The target is an OmpA family protein from bacteria. Its binding site combined a helix near the N-terminus with the edge of a β-sheet near the C-terminus, offering both a surface to pack against and exposed backbone for strand pairing.

Target sequence: MNSEKLANGSSQIIIDLLDYLTNNPKIKIEIHGNICCNPNTNDVKLSYRRAKYIFDYLIKNGIATSRLGYHGYGSANPIYKIPEKSYQEELANRRVEILIIEK

Starting 72-residue minibinder: GLSEAEVDRINARLRAGEDPDAVLGALTLGQFLRLYKVLRERARRSPEGRAAFDAFMRAVREAPRGFRMPNN

All structures and binding effects here are computed predictions, and none of the binders was made or tested.

Initially, the binder's third helix laid Leu29, Phe32, Leu33 and Tyr36 against the target helix, around Ile13 to Tyr20, and its Lys37 formed a salt bridge with target Asp16. A binder strand ran along the sheet edge, with Phe67 and Met69 making backbone hydrogen bonds to target Ile98 and Val96.

## Design 1: N71P

N71P left predicted binding essentially unchanged. Binder Asn71, in the loop after the strand, had packed against target Arg94 and hydrogen-bonded to its backbone, whereas proline held no lasting contact. Those interactions apparently mattered little here. The starting design was retained.

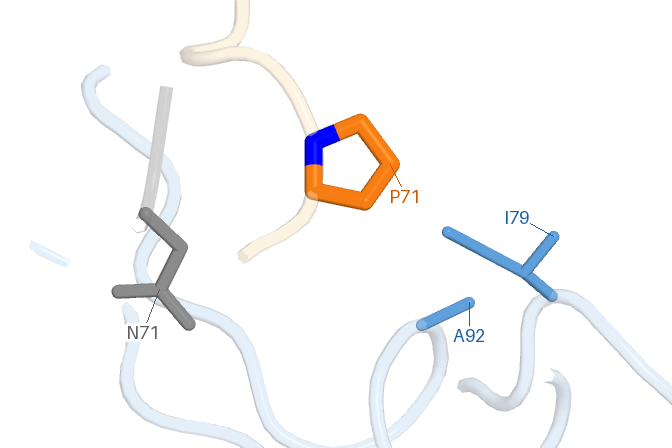
N71P near target Ile79 and Ala92, with the old binder overlaid on the new pose; the old side chain is gray, the new one orange and target residues blue. These views use one predicted model apiece and draw its polar contacts as dashes; the text follows the consensus of the predictions, so the two can differ.

## Design 2: A63T

With A63T, predicted binding was again about the same. The binder loop before the strand lost its backbone hydrogen bond from position 63 to target Lys103, while binder Phe32 gained contact with target Ile100. The edit was not kept.

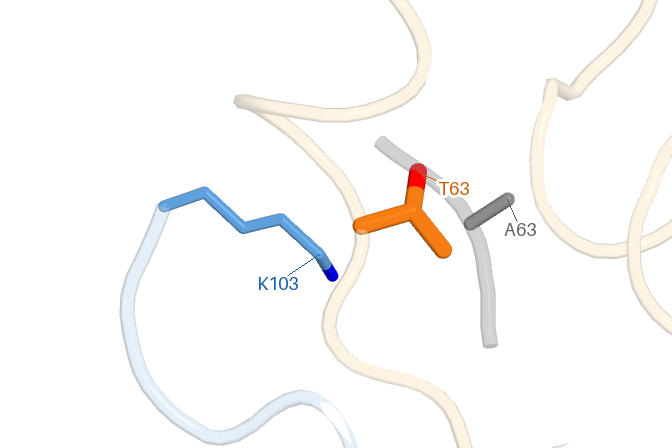
A63T beside target Lys103.

## Design 3: R68A

R68A improved predicted binding. Arginine and alanine at this binder strand position both packed against target Arg95, so the long side chain was unnecessary for that contact. Removing it may have relieved crowding or repulsion between positive charges. Binder Phe32 also gained contact with target Ile100, though binder Val60 and Pro70 lost contacts. This became the best design so far, and later designs carried Ala68.

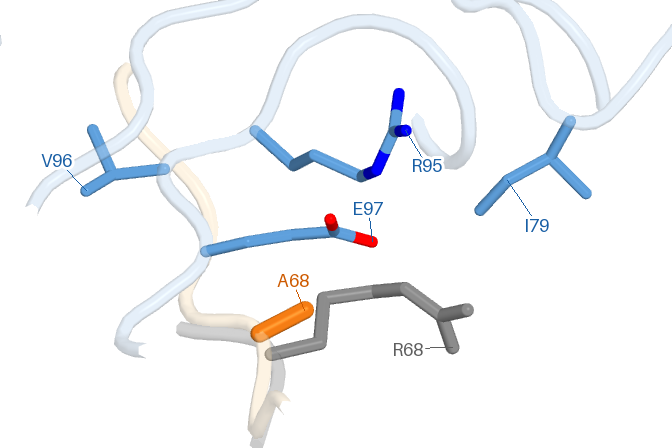
R68A with target Ile79, Arg95, Val96 and Glu97.

## Design 4: Y36S

Predicted binding was reduced by Y36S. On the binder helix, Tyr36 had packed against target Tyr20 and hydrogen-bonded to Asn24. Serine still touched Tyr20 but lost the hydrogen bond, probably for lack of reach. The salt bridge from binder Lys37 to target Asp16 also disappeared, and Tyr36 was retained.

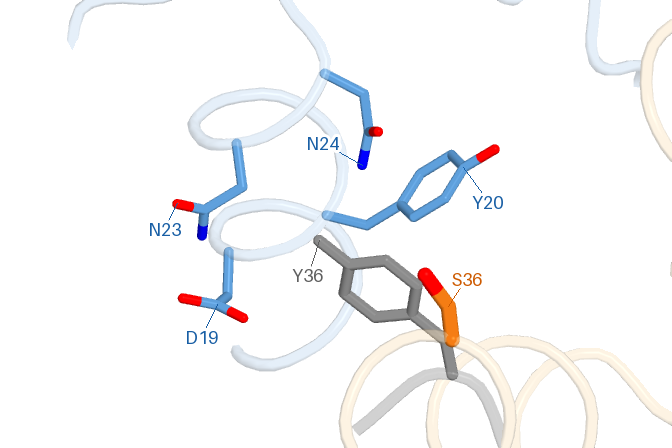
Y36S with target Asp19, Tyr20, Asn23 and Asn24.

## Design 5: R65L

R65L made no appreciable difference to predicted binding and was set aside. Either residue at this binder strand position paired with target Ile100 through the backbone, an interaction that needs no particular side chain.

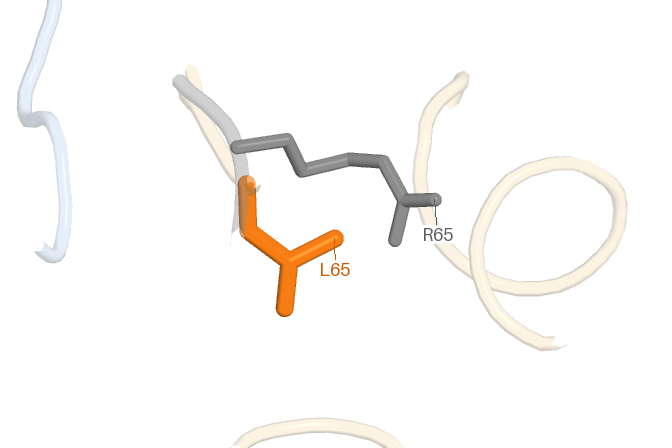
R65L, with no target residue close enough to be drawn.

## Design 6: P64A

After P64A, predicted binding was roughly unchanged. Pro64, in the binder loop leading into the strand, had only grazed target Ile100, and alanine made no persistent contact. There seemed to be little packing to lose, and proline stayed.

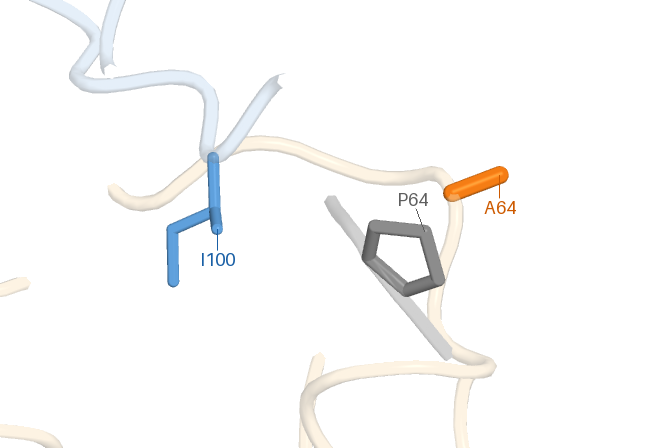
P64A beside target Ile100.

## Design 7: P64L

P64L reduced predicted binding and was dropped. Leucine merely brushed target Lys103, and the neighboring backbone bond between binder Arg65 and target Ile100 was lost. The bulkier residue may have disturbed the entry into the strand without finding useful packing.

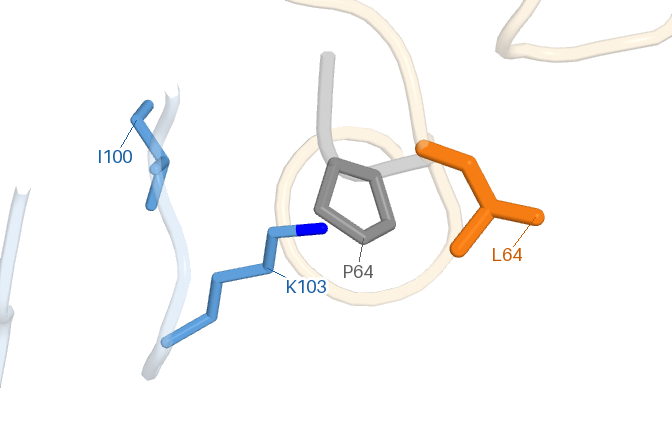
P64L with target Ile100 and Lys103.

## Design 8: N71P

Repeated with Ala68 present, N71P left predicted binding about level. Binder Asn71 had now been hydrogen-bonding to target Arg50 and the backbones of Asn34 and Arg95. Proline kept only packing against target Arg50 and Arg94, and the contacts do not explain why this cost so little. Asparagine was retained.

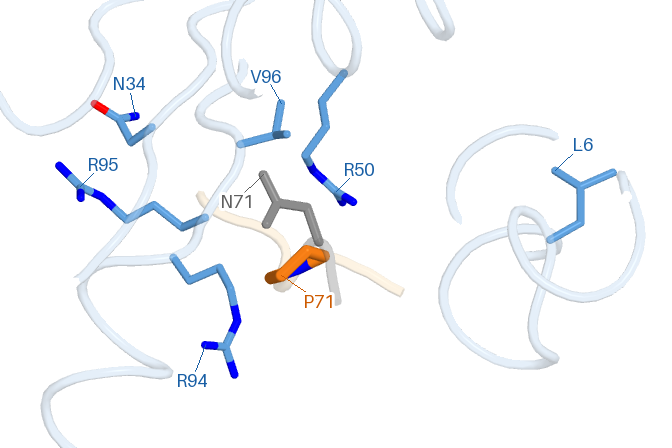
N71P with target Leu6, Asn34, Arg50, Arg94, Arg95 and Val96.

## Design 9: L33Y

L33Y sharply reduced predicted binding. Leu33 on the binder helix had packed against target Asp16, Leu17 and Tyr20. Tyrosine kept these contacts and added Ile13, but binder Phe32, Arg65 and Ala68 all lost interactions with the target sheet. The larger ring probably wedged the partners out of alignment, so an added local contact was a poor guide to overall fit. Leucine stayed.

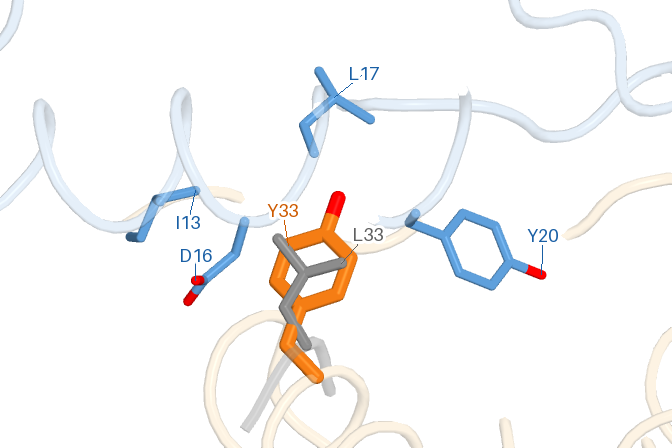
L33Y with target Ile13, Asp16, Leu17 and Tyr20.

## Design 10: A68Q

Predicted binding fell with A68Q, although glutamine touched target Arg95 just as alanine had. Since neutral glutamine and charged arginine both fared worse than alanine, small size seemed to matter at this binder position, beyond any effect of charge. Ala68 was kept.

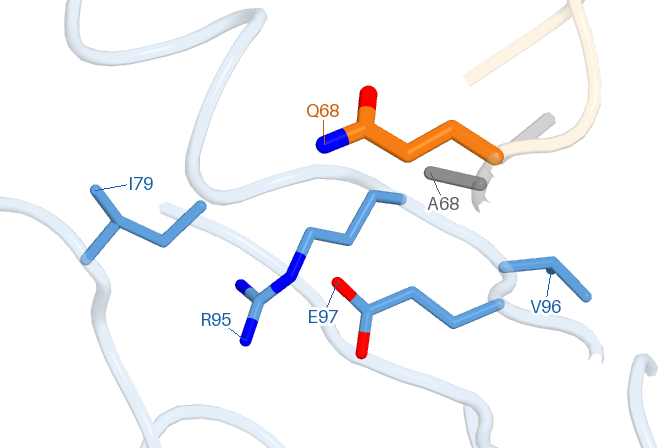
A68Q with target Ile79, Arg95, Val96 and Glu97.

## Design 11: M69S

M69S reduced predicted binding and was discarded. Binder Met69 had connected both parts of the site, packing against Ser10, Ile13 and Ile14 on the target helix and Val96 on the sheet. Serine sustained none of this, nor the backbone bond to Val96. It was likely too short and polar for this largely hydrophobic patch.

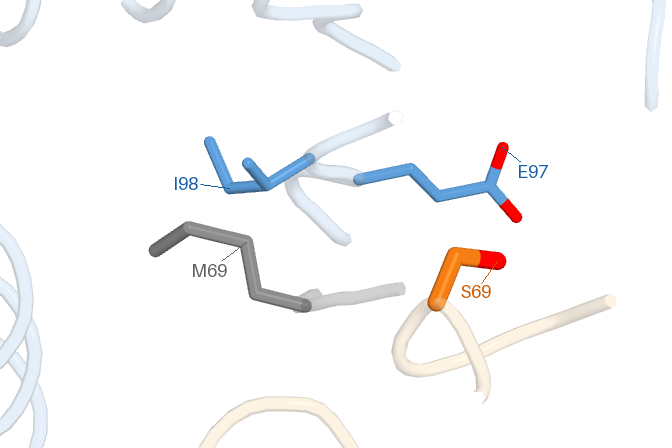
M69S near target Glu97 and Ile98, with the old binder overlaid on the new pose.

## Design 12: M69R

With M69R, predicted binding was also reduced. Arginine held none of methionine's contacts, the binder shifted, and its strand lost backbone pairing with target Ile98 and Ile100. Length alone was insufficient, presumably because a charge is costly to bury among hydrophobic side chains. Methionine remained.

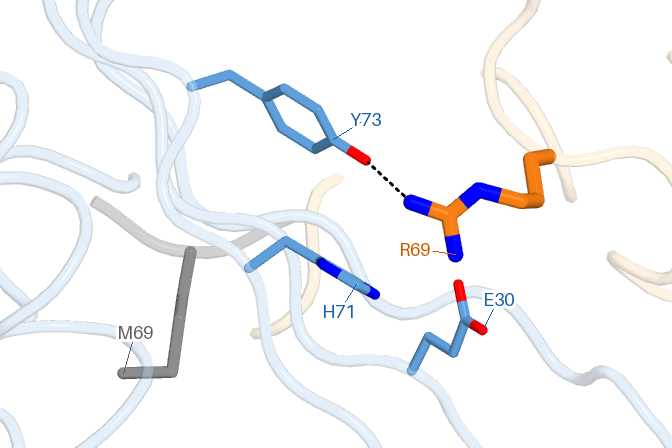
M69R near target Glu30, His71 and Tyr73, with the old binder overlaid on the new pose.

## Design 13: G66F

G66F improved predicted binding. Gly66 in the binder strand had made only glancing contact with target Ile98 and Leu99, whereas phenylalanine packed across His32, Glu97 and Leu99. The ring likely helped by covering unused sheet surface, and phenylalanine also suits strands better than flexible glycine. Binder Pro64 gained contact with target Ile101, while binder Ala68 lost target Arg95. R68A/G66F became the best design so far.

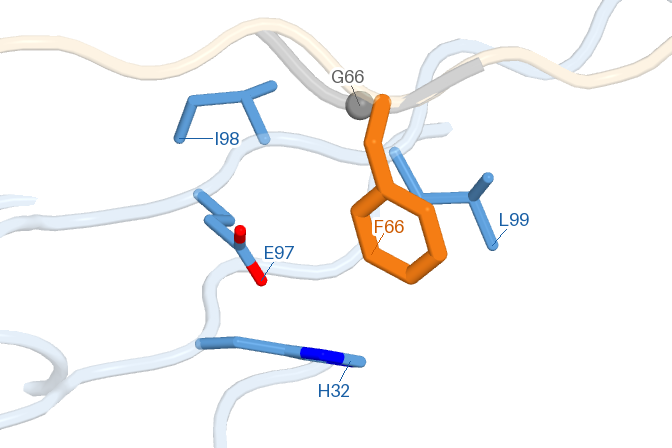
G66F with target His32, Glu97, Ile98 and Leu99.

## Design 14: N71P

On this new background, N71P reduced predicted binding and was rejected. Binder Asn71 had packed against target Arg50, Arg94, Arg95 and Val96, and paired with the backbone of Arg94. Proline, which lacks a backbone NH, lost that bond and touched only target Leu91 and Arg94. The pairing may have become more important, though the earlier substitutions had shed hydrogen bonds without a clear penalty.

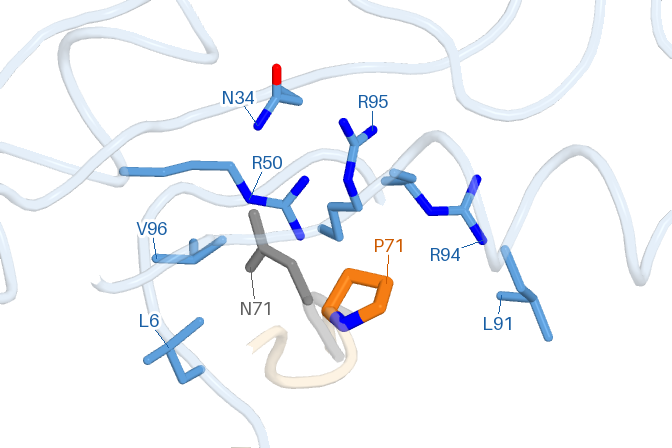
N71P with target Leu6, Asn34, Arg50, Leu91, Arg94, Arg95 and Val96.

## Design 15: M69F

Predicted binding was greatly reduced by M69F. Phenylalanine kept the backbone bond to target Val96 and most of the packing, but lost Ile14. Farther away, binder Arg61 and Pro64 lost their packing on the target's last strand. Hydrophobicity was apparently not enough, and the rigid ring probably fitted less well than flexible methionine, which was retained.

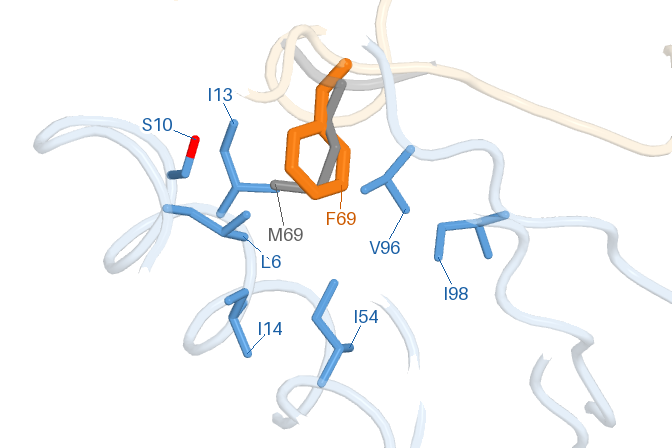
M69F with target Leu6, Ser10, Ile13, Ile14, Ile54, Val96 and Ile98.

## Design 16: P64A

This time, P64A caused a large reduction in predicted binding. With Phe66 present, binder Pro64 had packed against target Leu99 and Ile101, while alanine only skimmed Lys103. Binder Phe66 also lost target His32, and binder Arg65 came near the like-charged target Lys103. Proline, once replaceable by alanine, now seemed to support its neighbors as well as pack, and it stayed.

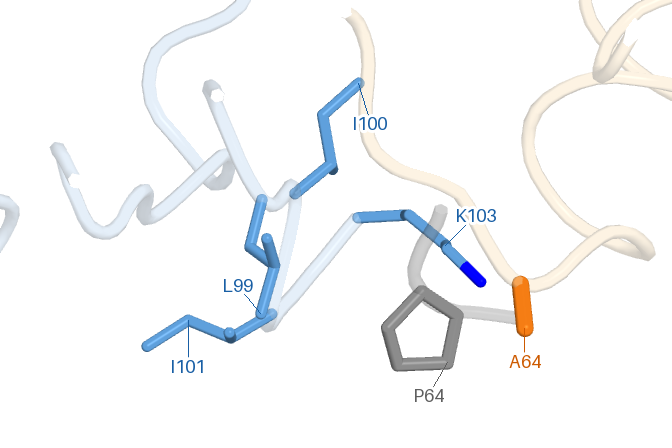
P64A with target Leu99, Ile100, Ile101 and Lys103.

## Design 17: F67Y

F67Y left predicted binding much the same and was not adopted. Both rings on the binder strand packed against target Ile100, with the backbone paired to Ile98. The added hydroxyl found no new partner, and binder Pro64 lost its packing without an evident overall cost.

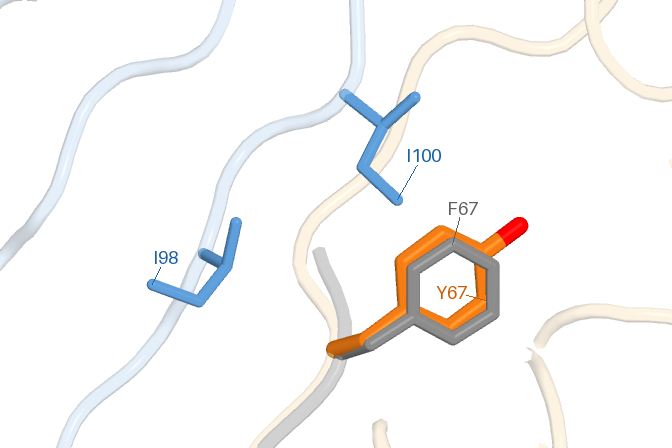
F67Y with target Ile98 and Ile100.

## What this target wants from a binder

The best design overall was R68A/G66F, with improved predicted binding over the start.

Final sequence: GLSEAEVDRINARLRAGEDPDAVLGALTLGQFLRLYKVLRERARRSPEGRAAFDAFMRAVREAPRFFAMPNN

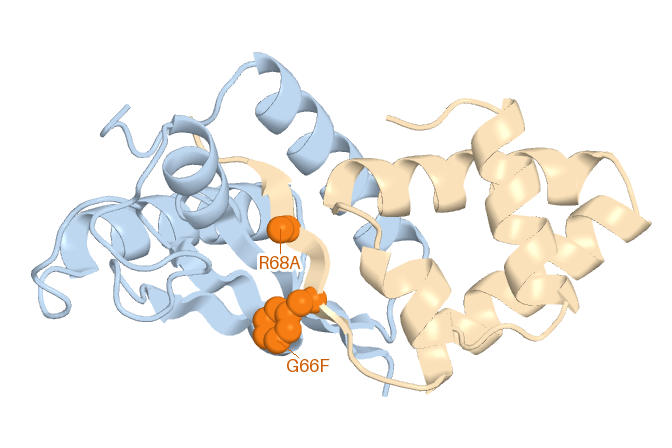
The whole final complex, with the target pale blue, the binder pale orange and the side chains that differ from the start as orange spheres.

The predictions favored a binder that gripped both the target's helix and its sheet edge. On the binder helix, this meant leucine rather than a bulky tyrosine at 33, and tyrosine at 36 to reach target Asn24. Binder Leu29 and Phe32 added hydrophobic packing, and Lys37 and Arg40 formed salt bridges with target Asp16 and Asp19, although those four were never edited.

Along the binder strand, the predictions favored backbone pairing with target Ile100, Ile98 and Val96, supported by an aromatic ring at 66 and a small residue at 68. Position 69 preferred flexible, hydrophobic methionine over small polar, charged or aromatic replacements. Position 65 tolerated leucine, and 67 accepted either phenylalanine or tyrosine.

Once Phe66 was present, the predictions also favored keeping the binder's flanking Pro64 and Asn71. Alanine at 64 and proline at 71 then became edits to avoid, even though both had looked harmless in earlier designs.